Interviewer: The target is a surface antigen from Povalibacter: MNTRVLLSALAMSTVLLSSGASAAGLGFLKNSPLYYFTQADMKLMNEAARAVLDAPEPHGQREWKNPKTGYSGKVESLGNFRSADGETCRKLKLWNQAKGIESESVFPVCKTEKGDWQLASGKELTKV

The starting binder is a nanobody: QVQLVESGGGLVQAGGSLRLSCAASGRTSSIYYMGWFRQAPGKEREFVAAISRSGSSKYYADSVKGRFTISRDNAKNTVYLQMNSLKPEDTAVYYCAAFGLSSDSSSLGLFLFYWGQGTQVTVSS

In silico complex, binder last:
């Protein structure tokens, strides 16, 4: 894994998780490995995310790789959180790579009453 | 399921203008971001512009900044790309895209791009 690109010279410039956790910023769409992902790459990434979210461990992680494209990533839970509304939440750190481009972003997600996960951008989350 | 339908493409002379529209339908409440990408023959797909669900945040590729304007009509779930001062290098298929969460409880796809079929923009010199 090439840590120089992972140094996220782009991501480290911000005050850590607070700026990445908002996910409201659209800058990650401008130069992201996600643009190159095929349907199969997206499925592998989302299956890894689901596995981490469904696991009881507060800091679970899962790597994925598509041998056909050579693209890969890692999903990591940064712990358990509660929203002000009492929702069960986790912060997912996603690292992805494609075509020599890497990115790392944190996406807060909260479980709805129906049991589905939704992006929780803009919510204040308290670590449990 | 989200469906995206683009319109407004065509042939225009350099210096001219076009306005692209992208109407979203289906489970549009799961969409967090919408935008435009383009692909010229023999080139990789590239980002053009994006807008947040509220319309409060907008981003542009450097190559289009100052010439293109993205906007949305939330009542119609429609995003527009106003393209001014068009150049031959803007010739491409333009794709509407939406970024959101899958809400299918049977197989969670947290991050999903929805893509339209594309609309051709050709800028003659």
């Amino acid at each position: 894994m090439n840590t120089r690109v992972l140094l996220s010279a782009l991501a480290m410039s911000t005050v850590l998780l607070s700026s990445g956790a908002s996910a409201a910023g659209l800058g990650f769409l401008k130069n992201s490995p996600l643009y190159y992902f095929t349907q199969a790459d997206m499925k592998l990434m989302n299956e890894a995310a689901r596995a981490v979210l469904d696991a009881p461990e507060p800091h679970g992680q899962r790597e994925w790789k598509n041998p056909k494209t050579g693209y890969s990533g890692k999903v990591e839970s940064l712990g358990n959180f509660r929203s002000a509304d009492g929702e069960t939440c986790r912060k997912l750190k996603l690292w992805n790579q494609a075509k020599g481009i890497e990115s790392e972003s944190v996406f807060p997600v909260c479980k709805t009453e129906k049991g589905d996960w939704q992006l929780a951008s803009g919510k204040e989350l308290t670590k449990v | 399921q989200v469906q995206l339908v683009e319109s407004g493409g065509g042939l225009v002379q350099a210096g001219g203008s076009l306005r692209l529209s992208c109407a979203a339908s289906g489970r549009t409440s799961s969409i967090y971001y919408m935008g435009w990408f383009r692909q010229a023959p023999g080139k990789e797909r590239e980002f053009v512009a994006a807008i947040s669900r509220s319309g409060s945040s907008k981003y542009y590729a450097d190559s289009v900044k100052g010439r293109f304007t993205i906007s949305r009509d939330n009542a119609k779930n429609t995003v527009y790309l106003q393209m001014n001062s068009l150049k031959p290098e803007d010739t491409a298929v333009y794709y509407c895209a939406a970024f959101g969460l899958s809400s299918d409880s049977s197989s969670l796809g947290l991050f999903l791009f929805y893509w339209g079929q594309g609309t051709q923009v050709t800028v003659s010199s």

Where do they meet?

Designer: The target offers a largely hydrophobic stretch from Ala24 to Tyr36, a helix carrying Met45, Asn46 and Arg50, and strands carrying Leu94, Phe107 and Asp116 to Leu119. Numbering runs sequentially along each chain, without an antibody scheme. Every structure and binding outcome here is computed, not measured.

Interviewer: Round one is Phe111Asn, in the binder's CDR3. What happens?

Designer: Predicted affinity falls. Phe111 lies against the target's Met45, Leu94 and Phe107, and its backbone hydrogen-bonds to Asn46. The variant has no reliable pose, but a small polar amide probably suits that greasy patch poorly.

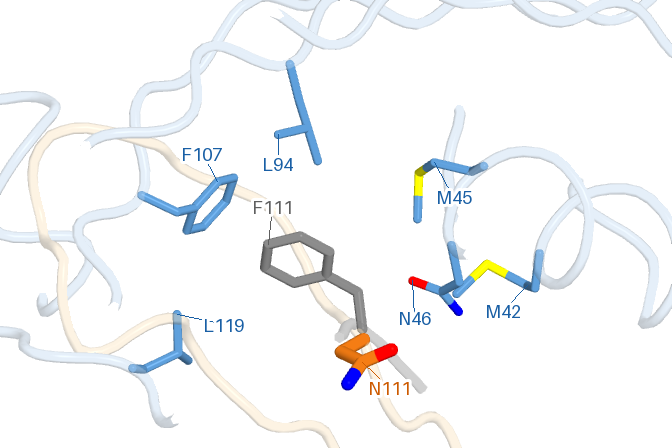
Phe111Asn laid onto the parent's pose near target Met45, Leu94 and Phe107, with the old side chain gray, the new one orange and target residues blue. Each close-up shows one of several predicted models, with close polar atoms joined by dashes; the text follows the consensus of the predictions, so the two can differ.

Interviewer: And Phe111Met?

Designer: It is also expected to hurt. The pose is again uncertain, though the result suggests that hydrophobicity alone cannot replace the ring.

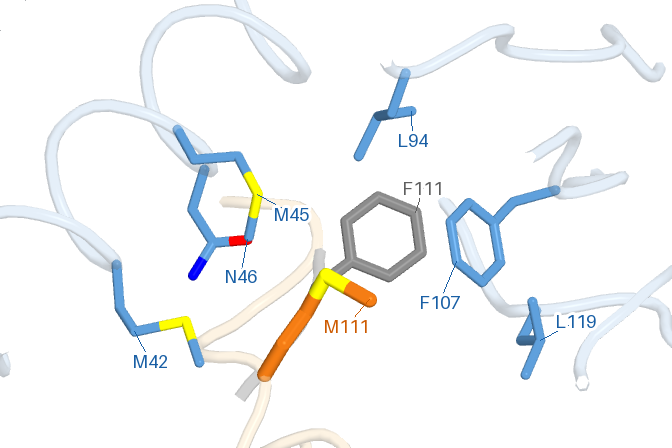
Phe111Met near target Met45, Leu94 and Phe107.

Interviewer: What about Ser105Met, also in CDR3?

Designer: Predicted affinity is lower. The serine only grazes the target's Arg50 and Asp116, and methionine cannot be placed with confidence, so the cause is unclear.

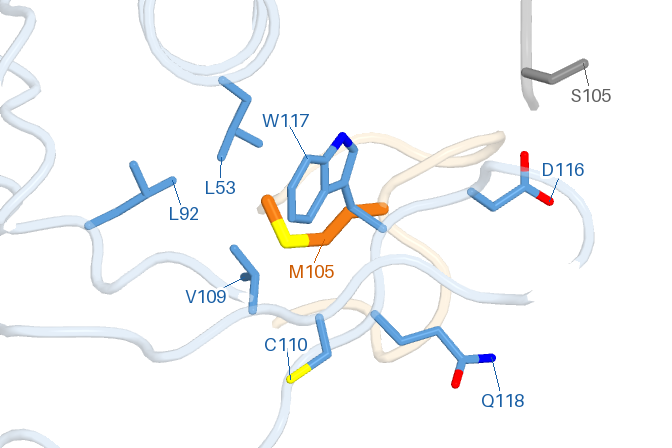
Ser105Met laid onto the parent's pose near target Leu53, Asp116 and Trp117.

Interviewer: Round four is Leu101Ile, in the same loop.

Designer: Predicted affinity is about the same, so the parent sequence stays. Leucine touches the target's Gln118 and Leu119, while isoleucine keeps only Leu119.

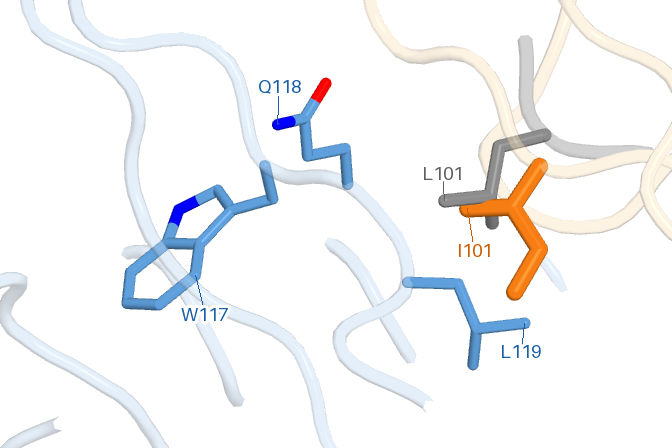
Leu101Ile beside target Trp117, Gln118 and Leu119.

Interviewer: And Phe113Leu, late in CDR3?

Designer: That is expected to help, and it enters the parent sequence. Either side chain touches the target's Leu29, but the pose shifts. The binder's framework Phe37 gains target Leu26 and Leu29, while its Phe47 loses Leu29 and Lys30. The smaller residue may let the nanobody settle differently.

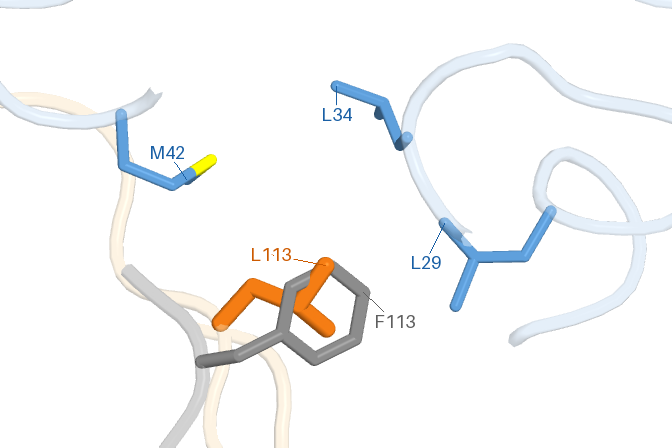
Phe113Leu near target Leu29, Leu34 and Met42.

Interviewer: Round six repeats Leu101Ile on this new parent sequence.

Designer: Now predicted affinity rises, and the edit is kept. Here leucine touches the target's Val109 and Trp117 through Leu119, and isoleucine only Leu119, so local contacts do not explain the gain. The pose moves again, bringing binder Tyr33 onto target Phe28 and Leu29. The edit's value apparently depends on the residue at binder position 113.

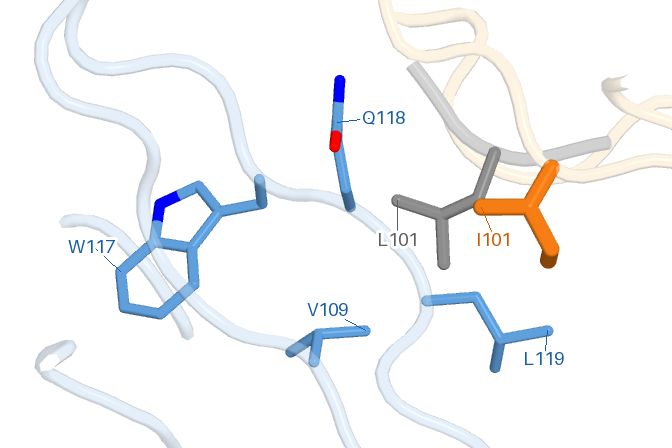
Leu101Ile near target Val109, Trp117 and Leu119.

Interviewer: Round seven combines Tyr33Glu in CDR1 with Ser102Tyr and Leu108Trp in CDR3.

Designer: Predicted affinity is far higher, and all three join the parent sequence. Tyr33 hydrogen-bonds to the target backbone at Gly25, whereas Glu33 bonds to it at Phe28 and Leu29, and a carboxylate is well suited to backbone NH groups. Ser102 only brushes target Trp117, while Tyr102 rests against Asp116 and Gln118 and hydrogen-bonds to Asp116. Leu108 skims target Asn46 and Arg50, and Trp108 leans on Lys43. This round alone cannot divide the credit.

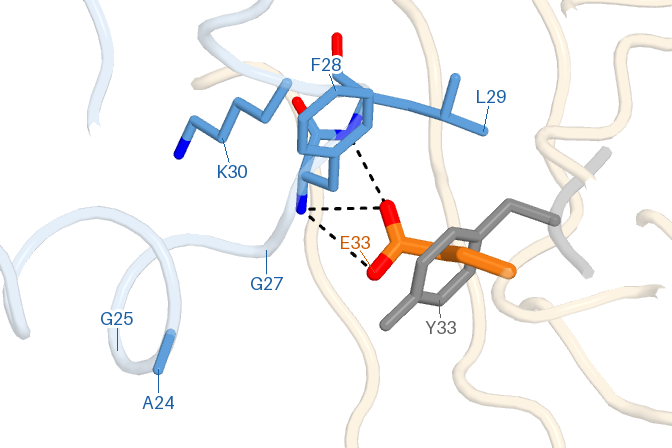
Tyr33Glu beside target Gly25, Gly27, Phe28 and Leu29.

Interviewer: What does the reversal Trp108Leu do?

Designer: It leaves predicted affinity essentially unchanged, and the parent sequence keeps Trp108. Leucine gives up the target's Lys43 for glancing contact with Asn46 and Arg50. The previous gain therefore probably comes from binder position 33, 102 or both.

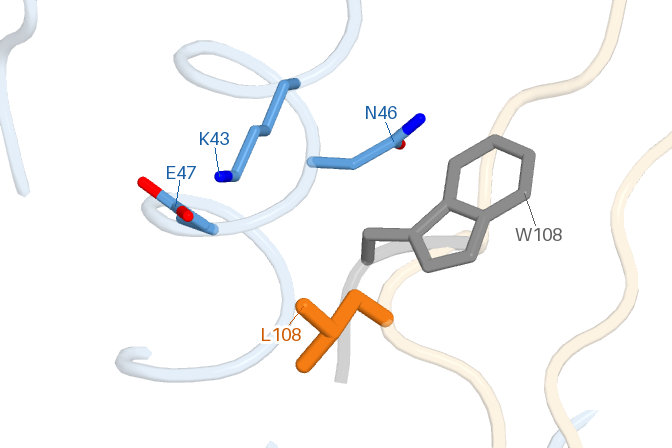
Trp108Leu near target Lys43, Asn46 and Glu47.

Interviewer: Round nine is Phe111Ile.

Designer: The variant is far less likely to bind, by the model. Phe111 now sits among the target's Ala49, Leu92, Leu94 and Phe107. Isoleucine keeps Leu94 and the backbone bond to Asn46 and picks up Met45, but loses the rest. A short, branched chain seems unable to fill the space as the ring does.

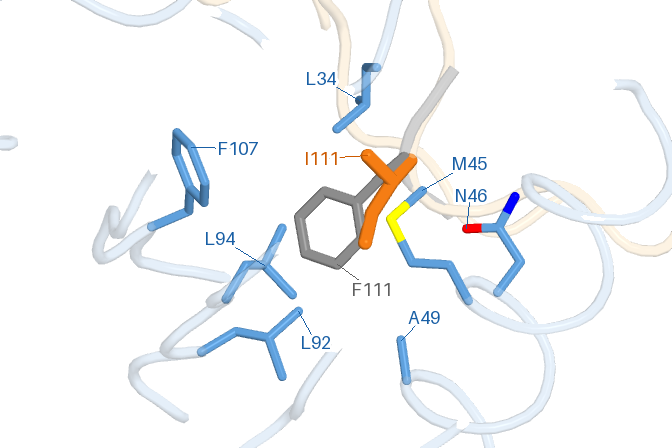
Phe111Ile among target Met45, Ala49, Leu92, Leu94 and Phe107.

Interviewer: What about Phe99Leu, Leu110Asp and Phe111Ile together, all in CDR3?

Designer: Predicted affinity falls steeply. Phe99 spans the target's Phe28, Leu34 and Phe107, while leucine reaches only Phe28. Asp110 forms a salt bridge with target Arg50 but lacks Leu110's backbone bond to Asn46. In a shifted pose, Ile111 misses target Ala49, Leu92 and Leu94. Phe111Ile is very costly alone, so the other edits cannot be judged here.

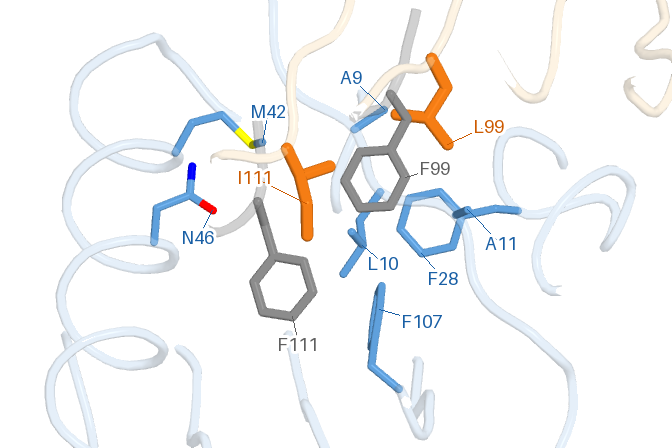
Phe111Ile and Phe99Leu with target Phe28, Met42, Asn46 and Phe107.

Interviewer: Next are Ser29Arg in CDR1, with Asp104Glu and Leu113Phe in CDR3.

Designer: Together they are expected to hurt. Binder residue 29 hardly reaches the target either way. Glu104 keeps the backbone bond to target Arg50 and now touches Asp116, which may bring like charges too close. Phe113 adds target Leu29 to Leu34, yet undoes an earlier favorable edit. No single cause is isolated.

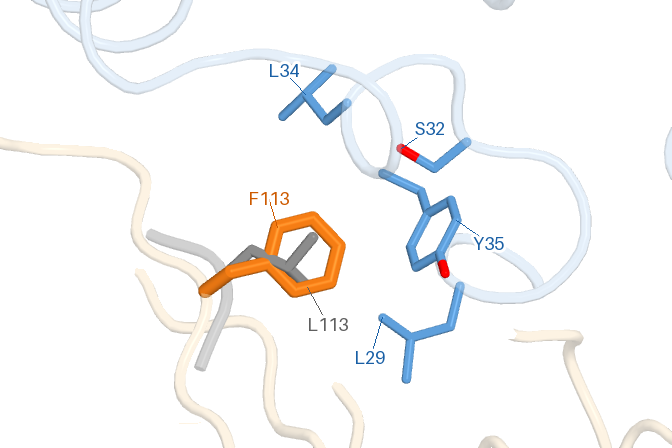
Leu113Phe near target Leu29, Leu34 and Tyr35.

Interviewer: Round twelve is Glu33Ala.

Designer: By the model, it is less likely to bind. Alanine cannot make glutamate's hydrogen bonds to the target backbone at Phe28 and Leu29, and merely brushes Leu26 and Leu29. The pose shifts, and binder Arg45 loses target Tyr35. Glutamate plausibly anchors this side of the interface.

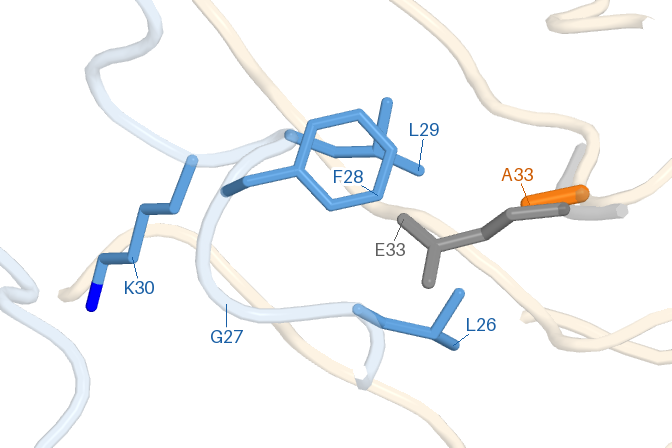
Glu33Ala beside target Gly27, Phe28 and Leu29.

Interviewer: And Tyr102Lys?

Designer: Predicted affinity is lower. Lysine still touches the target's Gln118 but loses tyrosine's packing and hydrogen bond with Asp116. Despite the opposite charges, no salt bridge replaces them.

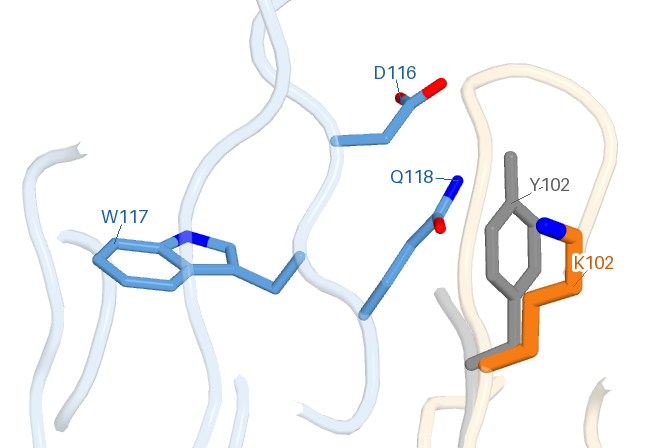
Tyr102Lys beside target Asp116, Trp117 and Gln118.

Interviewer: Round fourteen brings Ala50Tyr in CDR2, with Ile101Leu and Ser107Glu in CDR3.

Designer: This set is expected to hurt a great deal. Binder residue 50 trades target Leu29 for Leu26 as the pose moves. Leu101 still touches target Leu119, but loses the backbone hydrogen bond to it and the Phe107 contact that isoleucine has in this parent sequence. Ser107 grazes target Arg50, while Glu107 finds no lasting partner. Tyrosine's bulk or the loosened strand contact could be responsible.

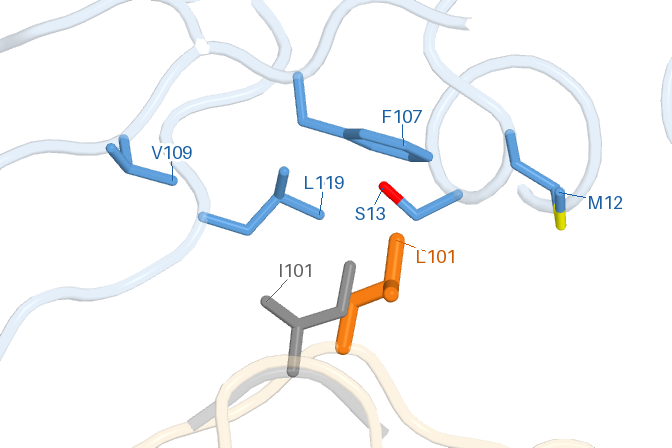
Ile101Leu near target Phe107, Val109 and Leu119.

Interviewer: How does Tyr102Pro fare?

Designer: Predicted affinity is far lower. Proline loses the target's Asp116 and Gln118 and makes no stable contact, and the pose shifts. It costs more than lysine, perhaps because it also constrains the loop's backbone.

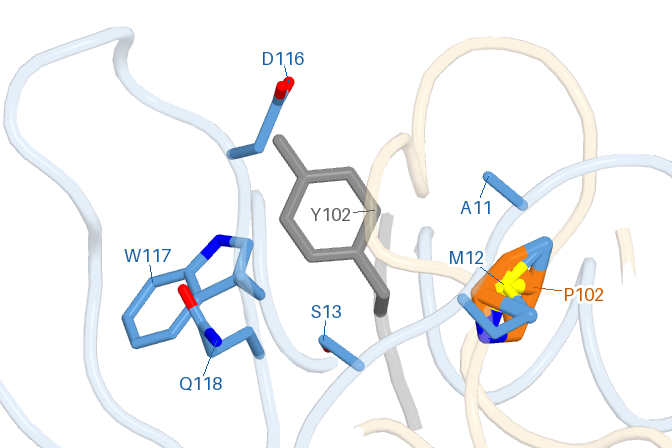
Tyr102Pro near target Asp116, Trp117 and Gln118.

Interviewer: And Arg53Trp in CDR2, with Phe99Leu and Tyr102Gly?

Designer: Predicted affinity falls. Arg53 skims the target's Leu119 and Ser121, and tryptophan holds nothing steadily. Leu99 again loses target Leu34 and Phe107, while Gly102 loses Asp116 and only brushes Trp117 and Gln118. Removing those rings is a plausible cause, though the edits are not separated.

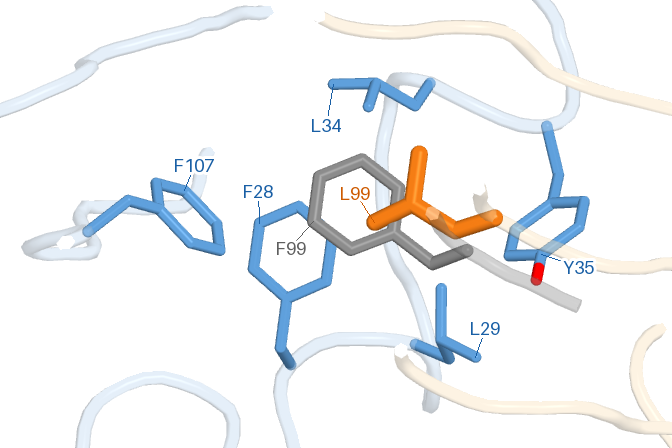
Phe99Leu among target Phe28, Leu34 and Phe107.

Interviewer: Which design comes out best overall?

Designer: The one from round seven, carrying Tyr33Glu, Leu101Ile, Ser102Tyr, Leu108Trp and Phe113Leu. Its predicted affinity is far higher than the starting binder's, and its interface is modelled with confidence.

Its sequence is: QVQLVESGGGLVQAGGSLRLSCAASGRTSSIYEMGWFRQAPGKEREFVAAISRSGSSKYYADSVKGRFTISRDNAKNTVYLQMNSLKPEDTAVYYCAAFGIYSDSSSWGLFLLYWGQGTQVTVSS

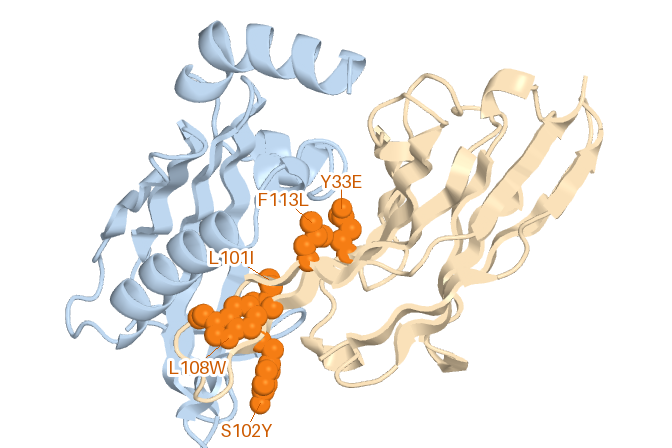
The final complex, with the target pale blue, the binder pale orange and side chains that differ from the start as orange spheres.

Interviewer: So what does this target want from a binder?

Designer: The predictions favor phenylalanine at binder position 111, against the hydrophobic patch around target Leu94 and Phe107. They favor glutamate at 33, bonding to the target backbone at Phe28 and Leu29, and tyrosine at 102, meeting target Asp116 and Gln118. Leucine is preferred at 113, and with it isoleucine at 101. Binder Phe99 looks worth keeping, though it only changes alongside other edits, while position 108 accepts leucine or tryptophan.

They disfavor asparagine, methionine or isoleucine at 111, alanine at 33, methionine at 105, and lysine or especially proline at 102. Matching the target's hydrophobicity or charge appears insufficient unless the side chain also has the shape to reach its partners.